A nanobody against a tRNA-binding domain

Our target is the tRNA-binding domain of methionine--tRNA ligase from Methanothrix thermoacetophila.

Here is its sequence: QFKALDLRVGTVLEAERIKGSDKLLRLIVDIGEKRQIVAGIAKMYKPEELVGRQVVVVANLEPVKIFGVESRGMLLAADINGDAVLLKPDKEVPAGCGIR

And here is the starting nanobody, numbered sequentially rather than by an antibody scheme: EVQLVESGGGLVQPGGSLRLSCAASGFNFDDYDMSWVRQAPGKGLEWVAVIGSKGGYADYVDSVKGRFTISRDNAKKSLYLQMNSLRAEDTAVYYCARLDYSFFPPFLHAIDVRGQGTLVTVSS

Here is the predicted structure of the unmutated complex.
Amino acid sequence: QFKALDLRVGTVLEAERIKGSDKLLRLIVDIGEKRQIVAGIAKMYKPEELVGRQVVVVANLEPVKIFGVESRGMLLAADINGDAVLLKPDKEVPAGCGIR
Amino acid sequence: EVQLVESGGGLVQPGGSLRLSCAASGFNFDDYDMSWVRQAPGKGLEWVAVIGSKGGYADYVDSVKGRFTISRDNAKKSLYLQMNSLRAEDTAVYYCARLDYSFFPPFLHAIDVRGQGTLVTVSS
Repeated sequence: QFKALDLRVGTVLEAERIKGSDKLLRLIVDIGEKRQIVAGIAKMYKPEELVGRQVVVVANLEPVKIFGVESRGMLLAADINGDAVLLKPDKEVPAGCGIR
Repeated sequence: EVQLVESGGGLVQPGGSLRLSCAASGFNFDDYDMSWVRQAPGKGLEWVAVIGSKGGYADYVDSVKGRFTISRDNAKKSLYLQMNSLRAEDTAVYYCARLDYSFFPPFLHAIDVRGQGTLVTVSS
């Protein structure tokens, strides 16, 4: 069921490119607590356009590390021929809101 | 058909060197970050090294830094791993892996294609 995923609305607080990669961004996302998330969205998004944007976060994944950067979540996106387009709430909501 | 074919494994004494190769076909090699991963007997997969699609950026797991060098030749559609100062703990099947970050975090789950592997055994 849908409840097996812990989905939260997050607000992007920081975004930057990961040294050594032209595909990965490091994000700090507020989901009611700060979360570092690594996402392969650099093709579609520049860091500066992400700060302040709301996103949908899968919050209950095991942490992983690559390029020395830990990721404690995943962003949800629509797939358009391999390009990721981020999901967000239709209206602005408090960071950390649950999703149903 | 996308294929990755590893070669260069074998038996080597501690302190020795090997150079692994991976021939890629069936896709635009220049568009993908590539990785070497390994699986020691009875263990899960471990990321060893990653290299950016243009070859200018690389990173390694701490246990191999200074000993292993990942490289690629985009003209030959080939990925390489130079392994120096080999230790018994490096014994594993080594896989060449293509990374695709489209739906998942860029970690072991980002492997969308890998080869059959090449066995490296470090033993006296």

Every structure and every verdict on binding here comes from computation, not from experiment.

We begin by changing the binder's Asp33 to Tyr, in CDR1. The starting design is our reference, the best so far, but its placement is too uncertain to say what Asp33 touches. It seems that this change is unfavorable to predicted binding. The variant cannot be placed reliably either, so contacts offer no explanation.

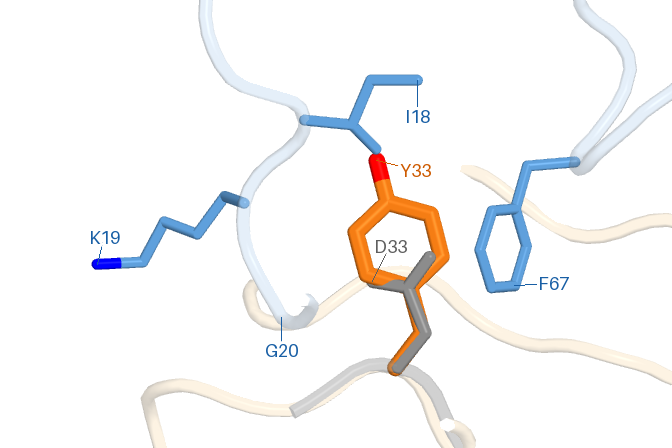
Asp33 to Tyr, with the old binder laid onto the new pose, the old side chain gray, the new one orange, and target Ile18, Lys19, Gly20 and Phe67 blue. In every panel, a dashed line is a polar contact in that particular model; the discussion ignores those that don't recur across predictions.

Next we change Tyr101 to Asn and Phe107 to Tyr, both in CDR3 and neither with known partners. The pair leaves the nanobody a weaker binder in the prediction. Its position stays uncertain, and we cannot separate the two effects.

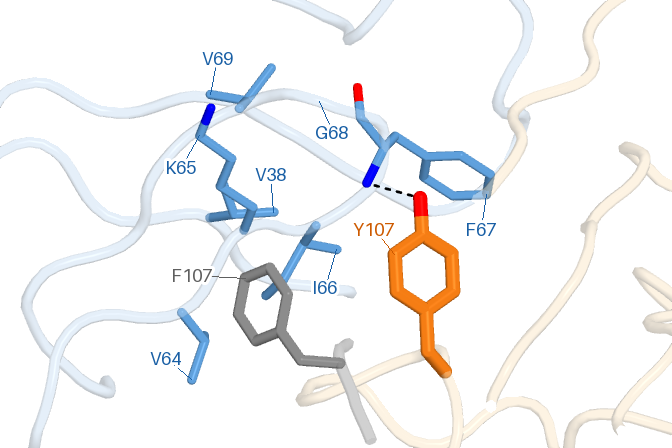
Phe107 to Tyr, near target Val38, Val64, Ile66 and Phe67.

Now take Ser102 to Arg, at another CDR3 position whose contacts are unknown. With this change, the modelled association seems to improve, and the variant becomes the reference. The binder now has a defined pose, in which Arg102 lies against the target's Gly82 and hydrogen bonds to its backbone. The longer side chain may reach an anchor that serine cannot.

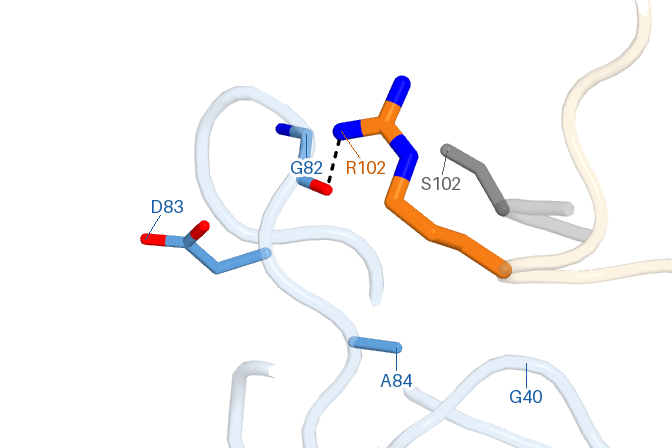
Ser102 to Arg, near target Gly82, Asp83 and Ala84.

On this background we try Asp33 to Tyr again. Here the aspartate forms a salt bridge with the target's Lys23, although it also sits near the negatively charged target Asp22. If this change is made, predicted binding is likely to be far poorer. The pose becomes uncertain, plausibly because tyrosine cannot supply the salt bridge.

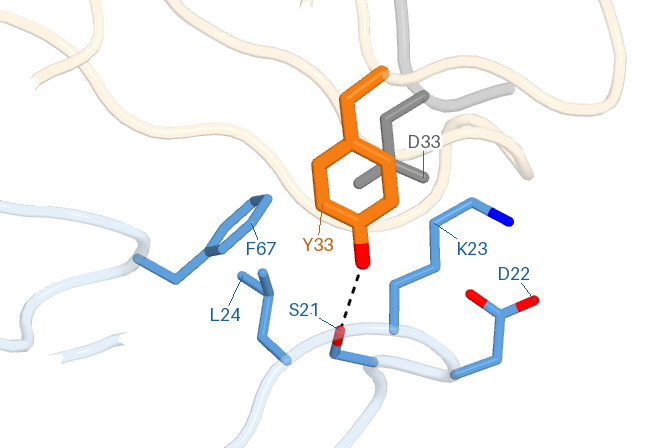
Asp33 to Tyr, near target Ser21, Asp22 and Lys23.

This variant combines Asp33 to Lys with Phe107 to Tyr, replacing the partners of target Lys23 and Ile66, respectively. The computed verdict is that binding is strongly destabilized. No dependable pose remains. A lysine might repel the target's Lys23, but either change could contribute.

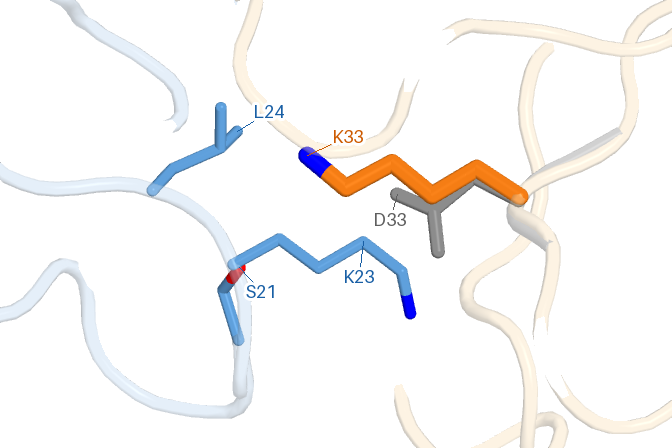
Asp33 to Lys, laid onto the earlier design's pose, with target Ser21, Lys23 and Leu24.

What about Asp33 to Gln, which offers the target's Lys23 an amide in place of an acid? It seems highly unfavorable to predicted binding. The binder loses its clear placement, suggesting that polarity alone is not enough here.

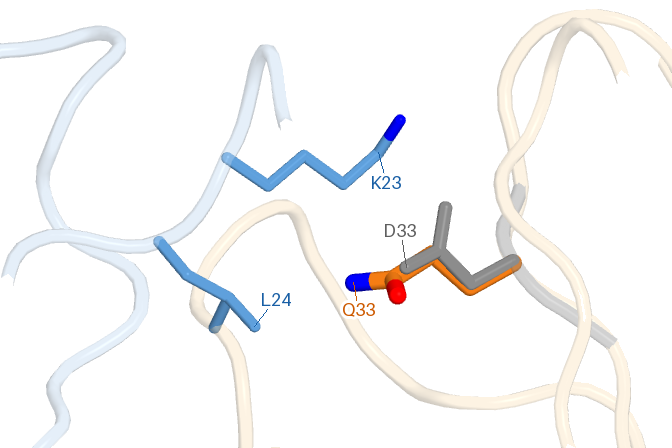
Asp33 to Gln, laid onto the earlier design's pose, with target Lys23 and Leu24.

In CDR3, we change Tyr101 to Phe and Phe103 to Leu. Tyr101 rests on the target's Lys23 and Leu24, while Phe103 covers its Ala77, Asp79, Gly82 and Ala84. These changes leave us with a weaker predicted binder. The pose is unresolved, and the cost could lie in the lost hydroxyl, the lost ring, or both.

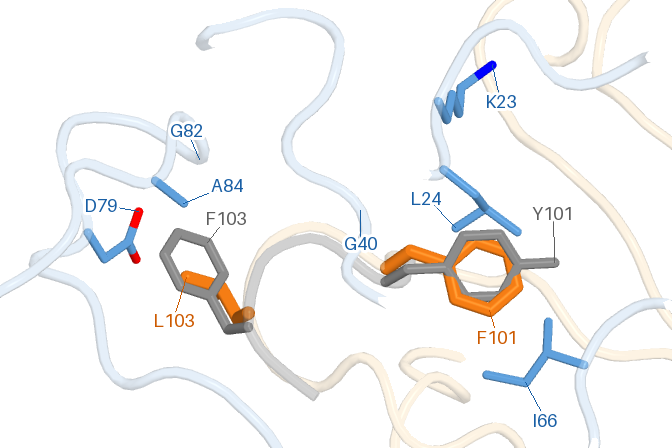
Tyr101 to Phe and Phe103 to Leu, near target Lys23, Leu24, Asp79 and Ala84.

Now consider Asp33 to Glu, which lengthens the acid facing the target's Lys23 by one carbon. With it, the modelled association seems to deteriorate. We again have no trustworthy pose. The loss is smaller than with glutamine, so charge probably helps, but length appears to matter too.

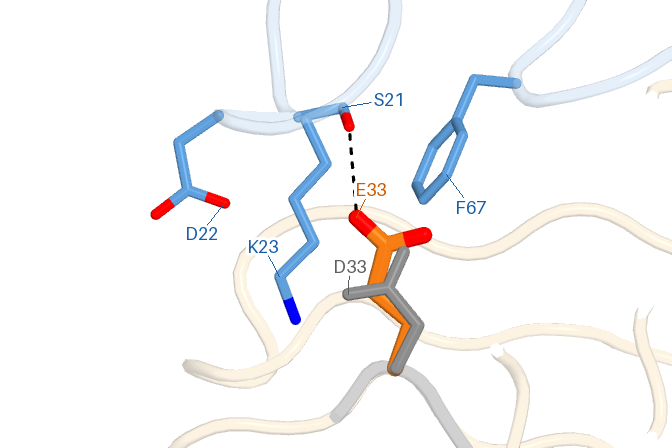
Asp33 to Glu, near target Ser21, Asp22 and Lys23.

We next pair Tyr101 to Phe with Phe103 to Arg, altering the rings that lie by the target's Leu24 and Asp79, respectively. If both changes are made, binding is expected to be poorer. You might imagine the arginine pairing with that aspartate, but no reliable pose emerges to support this or to tell the changes apart.

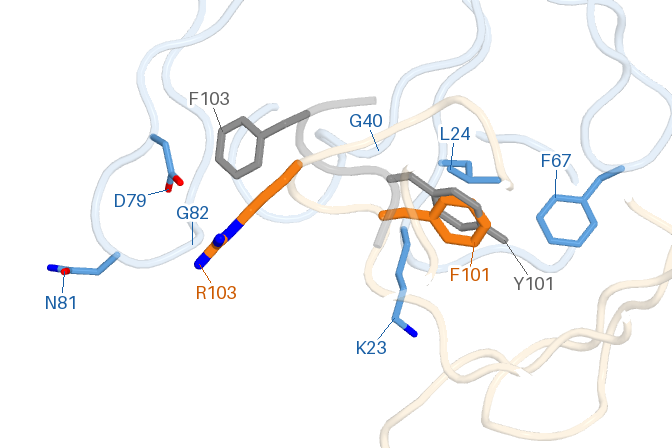
Tyr101 to Phe and Phe103 to Arg, near target Lys23, Leu24, Asp79 and Gly82.

In CDR2, the change is Ala58 to Tyr, at a residue that only grazes the target's Phe67. The computed verdict is about neutral for binding, so we keep alanine. Tyrosine makes the same glancing contact, so its ring probably adds little. Elsewhere, the binder's Pro106 picks up target Val64.

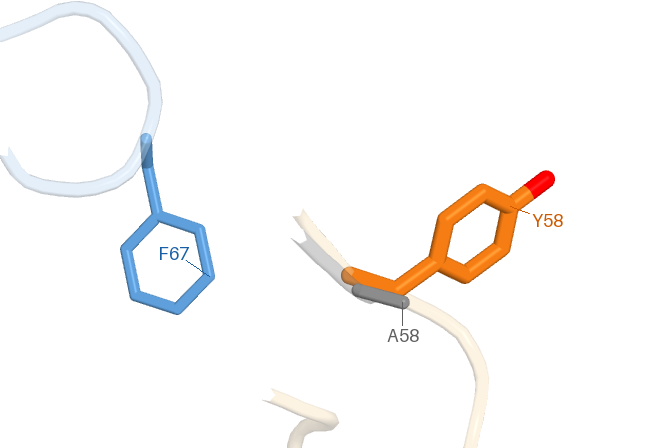
Ala58 to Tyr, near target Phe67.

Now we combine Asp33 to Asn with Tyr57 to Phe. Asp33 pairs with target Lys23, while Tyr57, in CDR2, lies against target Gly20, Ser21 and Phe67 and hydrogen bonds to that serine. It seems that the combination is very unfavorable to predicted binding. The placement becomes unclear. Losing the charge would fit the earlier results, though the missing hydroxyl may also count.

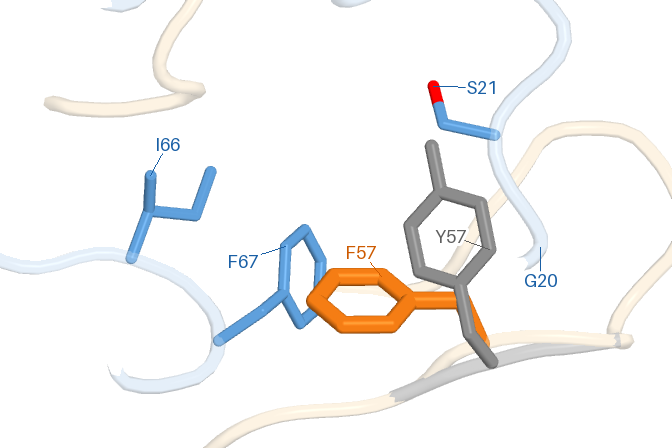
Tyr57 to Phe, laid onto the earlier design's pose, with target Gly20, Ser21 and Phe67.

Then comes Tyr57 to Val alone, removing that ring and its hydrogen bond to target Ser21. This leaves the nanobody a stronger predicted binder, and we carry it forward. Val57 sits against target Lys19 and Gly20. The binder's Asp33 now hydrogen bonds to target Ser21, its Phe104 gains target Val38 and Val64, and its Pro106 loses target Ile66. A smaller side chain may let the neighboring loops settle more favorably.

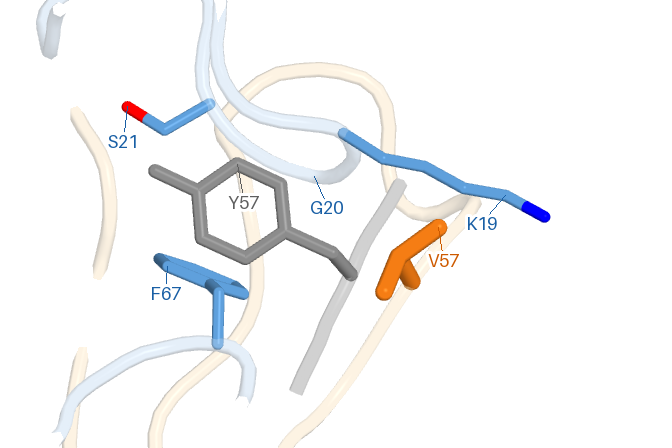
Tyr57 to Val, near target Lys19, Gly20, Ser21 and Phe67.

Next are Gly55 to Glu in CDR2 and Phe107 to Gly in CDR3. Gly55 has no lasting contact, and Phe107 leans on the target's Ile66. With these changes, the modelled association seems to improve greatly, and both enter the reference. Glu55 just brushes target Gly20, as Gly107 does target Val64. The binder's Phe104 leaves target Val38, Val64 and Ile66, while contacts seen earlier return: Arg102 bonds to the backbone of target Gly82, and Phe103 meets target Ala77 and Asp79. CDR3 may be reseating itself, but neither change can take the credit alone.

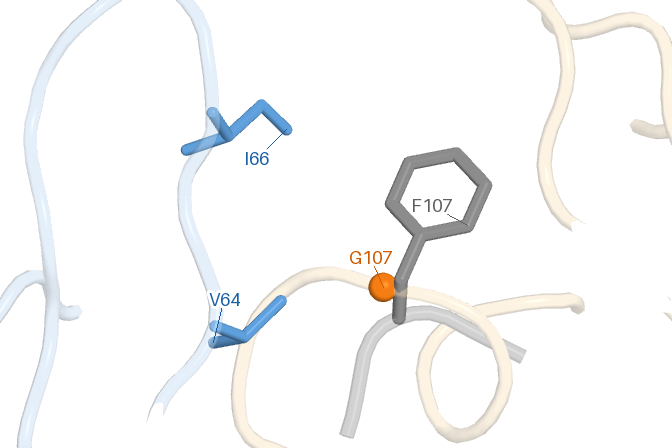
Phe107 to Gly, near target Val64 and Ile66.

Now we change Tyr101 to Trp, where the tyrosine touches the target's Lys23, Leu24 and Ile66. If we do so, predicted binding is likely to be poorer. Tryptophan keeps those partners, and the binder's Pro106 adds target Ser71, so the contacts do not explain the loss.

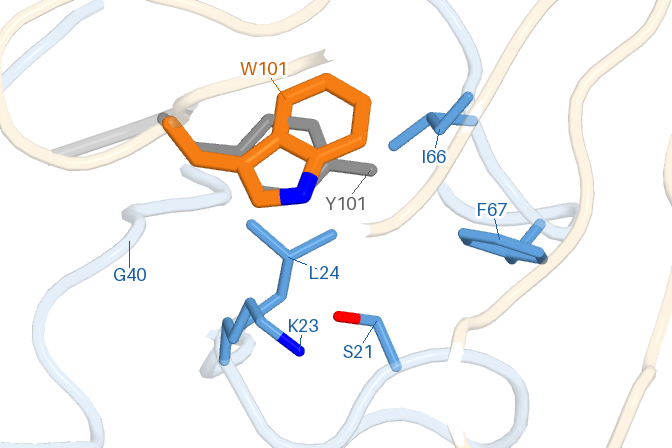
Tyr101 to Trp, near target Lys23, Leu24 and Ile66.

Against that same patch, the change is Tyr101 to Ile. The computed verdict is strongly destabilizing for binding. Isoleucine keeps target Lys23 and Leu24 and makes a backbone-to-backbone hydrogen bond with target Gly40, but loses target Ile66, which the binder's Trp47 now meets. The binder's Pro106 trades target Val64 for Leu24. A short, branched side chain probably fills this space less well than a ring.

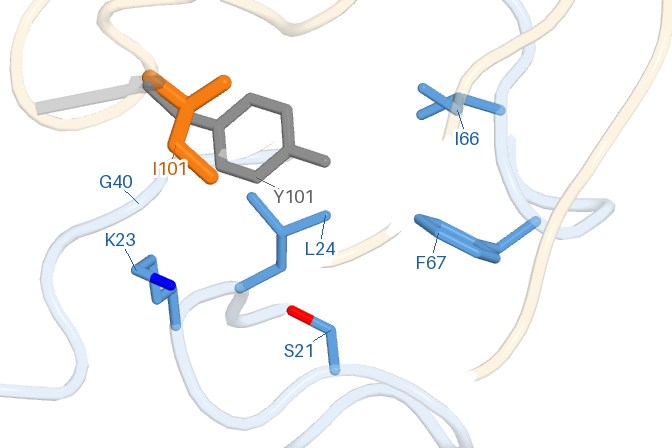
Tyr101 to Ile, near target Lys23, Leu24, Gly40 and Ile66.

Tyr101 to Met offers the tyrosine's partners a flexible chain. It seems very unfavorable to predicted binding. Methionine touches target Leu24 and Ile66 and makes the same backbone bond to target Gly40, but gives up target Lys23. Neither aliphatic replacement spans the whole patch, which may be why both fare worse than tryptophan.

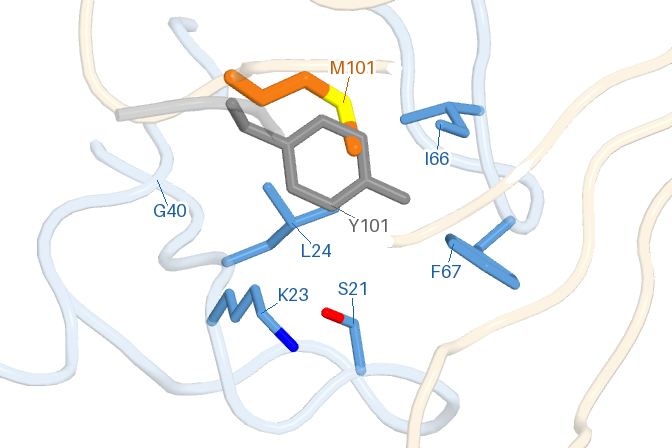
Tyr101 to Met, near target Lys23, Leu24, Gly40 and Ile66.

Further along CDR3, we change His109 to Gly, where the histidine has no persistent target contact. This leaves a roughly equally good predicted binder, and the reference stands. Glycine finds no partner either, so this side chain probably matters little to the interface.

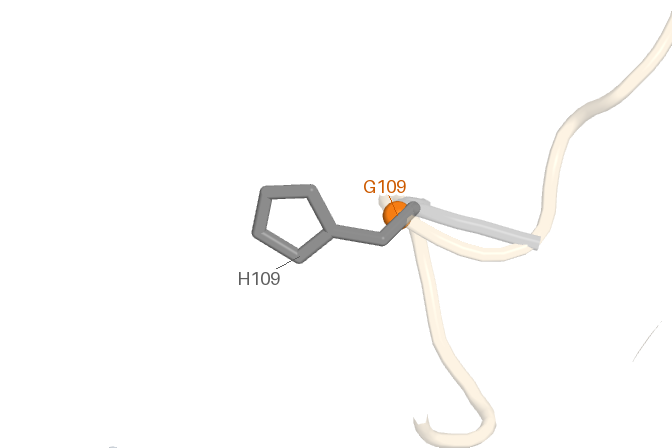
His109 to Gly, with no target residue close enough to be drawn.

We now combine Gly52 to Thr, in CDR2, with Phe103 to Thr. Gly52 skims the target's Gly20 and Phe67, while Phe103 covers its Ala77, Asp79, Gly82 and Ala84. With this pair, the modelled association seems to deteriorate sharply. Thr52 bonds to the backbone of target Gly20 and rests on target Phe67, and Glu55 moves against that glycine, but Thr103 holds nothing steadily. The binder's Asp33 and Asp59 also lose hydrogen bonds to target Ser21 and Gly68, respectively. The missing ring is a plausible cause, as is crowding at position 52.

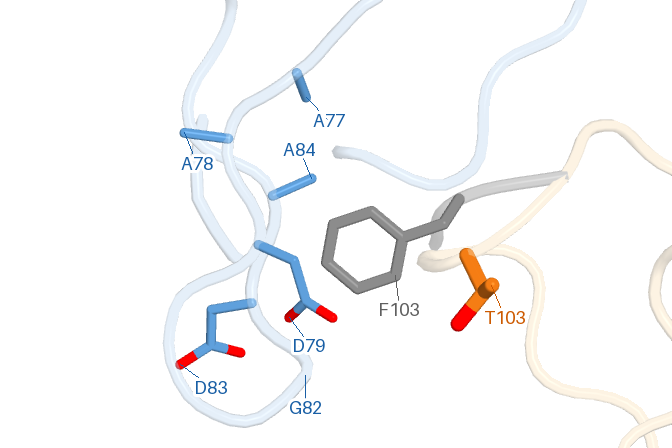
Phe103 to Thr, near target Ala77, Asp79, Gly82 and Ala84.

Take Phe103 to Tyr, adding a hydroxyl to the ring on that same surface. If this change is made, binding is expected to be poorer. Tyrosine hydrogen bonds to target Asp79 and stays against it and Gly82, but loses the target's Ala77 and Ala84. The polar bond apparently does not repay the lost nonpolar contact.

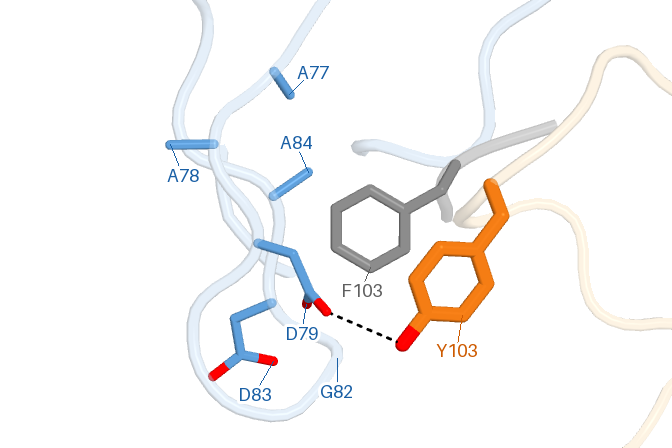
Phe103 to Tyr, near target Ala77, Asp79, Gly82 and Ala84.

Our best design therefore carries Gly55 to Glu, Tyr57 to Val, Ser102 to Arg and Phe107 to Gly. It has a confidently modelled interface and is predicted to bind far better than the start.

Here is its sequence: EVQLVESGGGLVQPGGSLRLSCAASGFNFDDYDMSWVRQAPGKGLEWVAVIGSKEGVADYVDSVKGRFTISRDNAKKSLYLQMNSLRAEDTAVYYCARLDYRFFPPGLHAIDVRGQGTLVTVSS

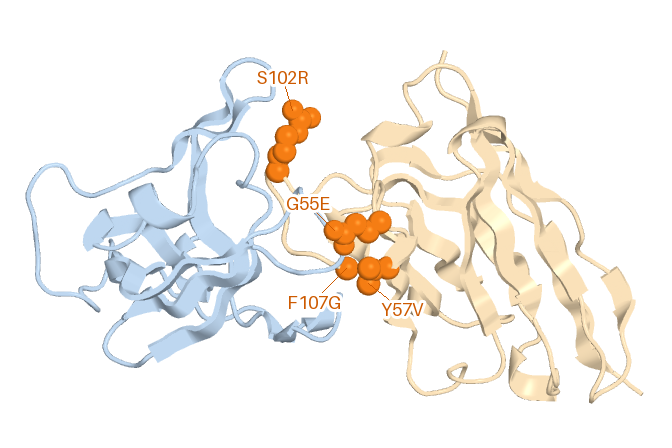
The whole final complex, with the target pale blue, the binder pale orange, and side chains that differ from the start as orange spheres.

So what does this target want? In CDR1, the predictions favor a short acid, Asp33, facing the target's Lys23 and Ser21. In CDR3, they favor Tyr101 spanning target Lys23, Leu24 and Ile66, Arg102 reaching the backbone of target Gly82, and the plain ring of Phe103 over target Ala77 and Ala84. In CDR2, they prefer a compact valine to tyrosine at 57. Glu55 and Gly107 are supported only as a pair.

The model also places the binder's Val50, Pro105 and Pro106 on nonpolar target surface, Asp31 and Ser53 in hydrogen bonds with target Lys23, and Asp59 on the backbone of target Phe67 and Gly68, though none of these was varied. The predictions argue against neutralizing or lengthening the acid at 33, enlarging or removing the ring at 101, and making 103 more polar, even when a new hydrogen bond comes with the change.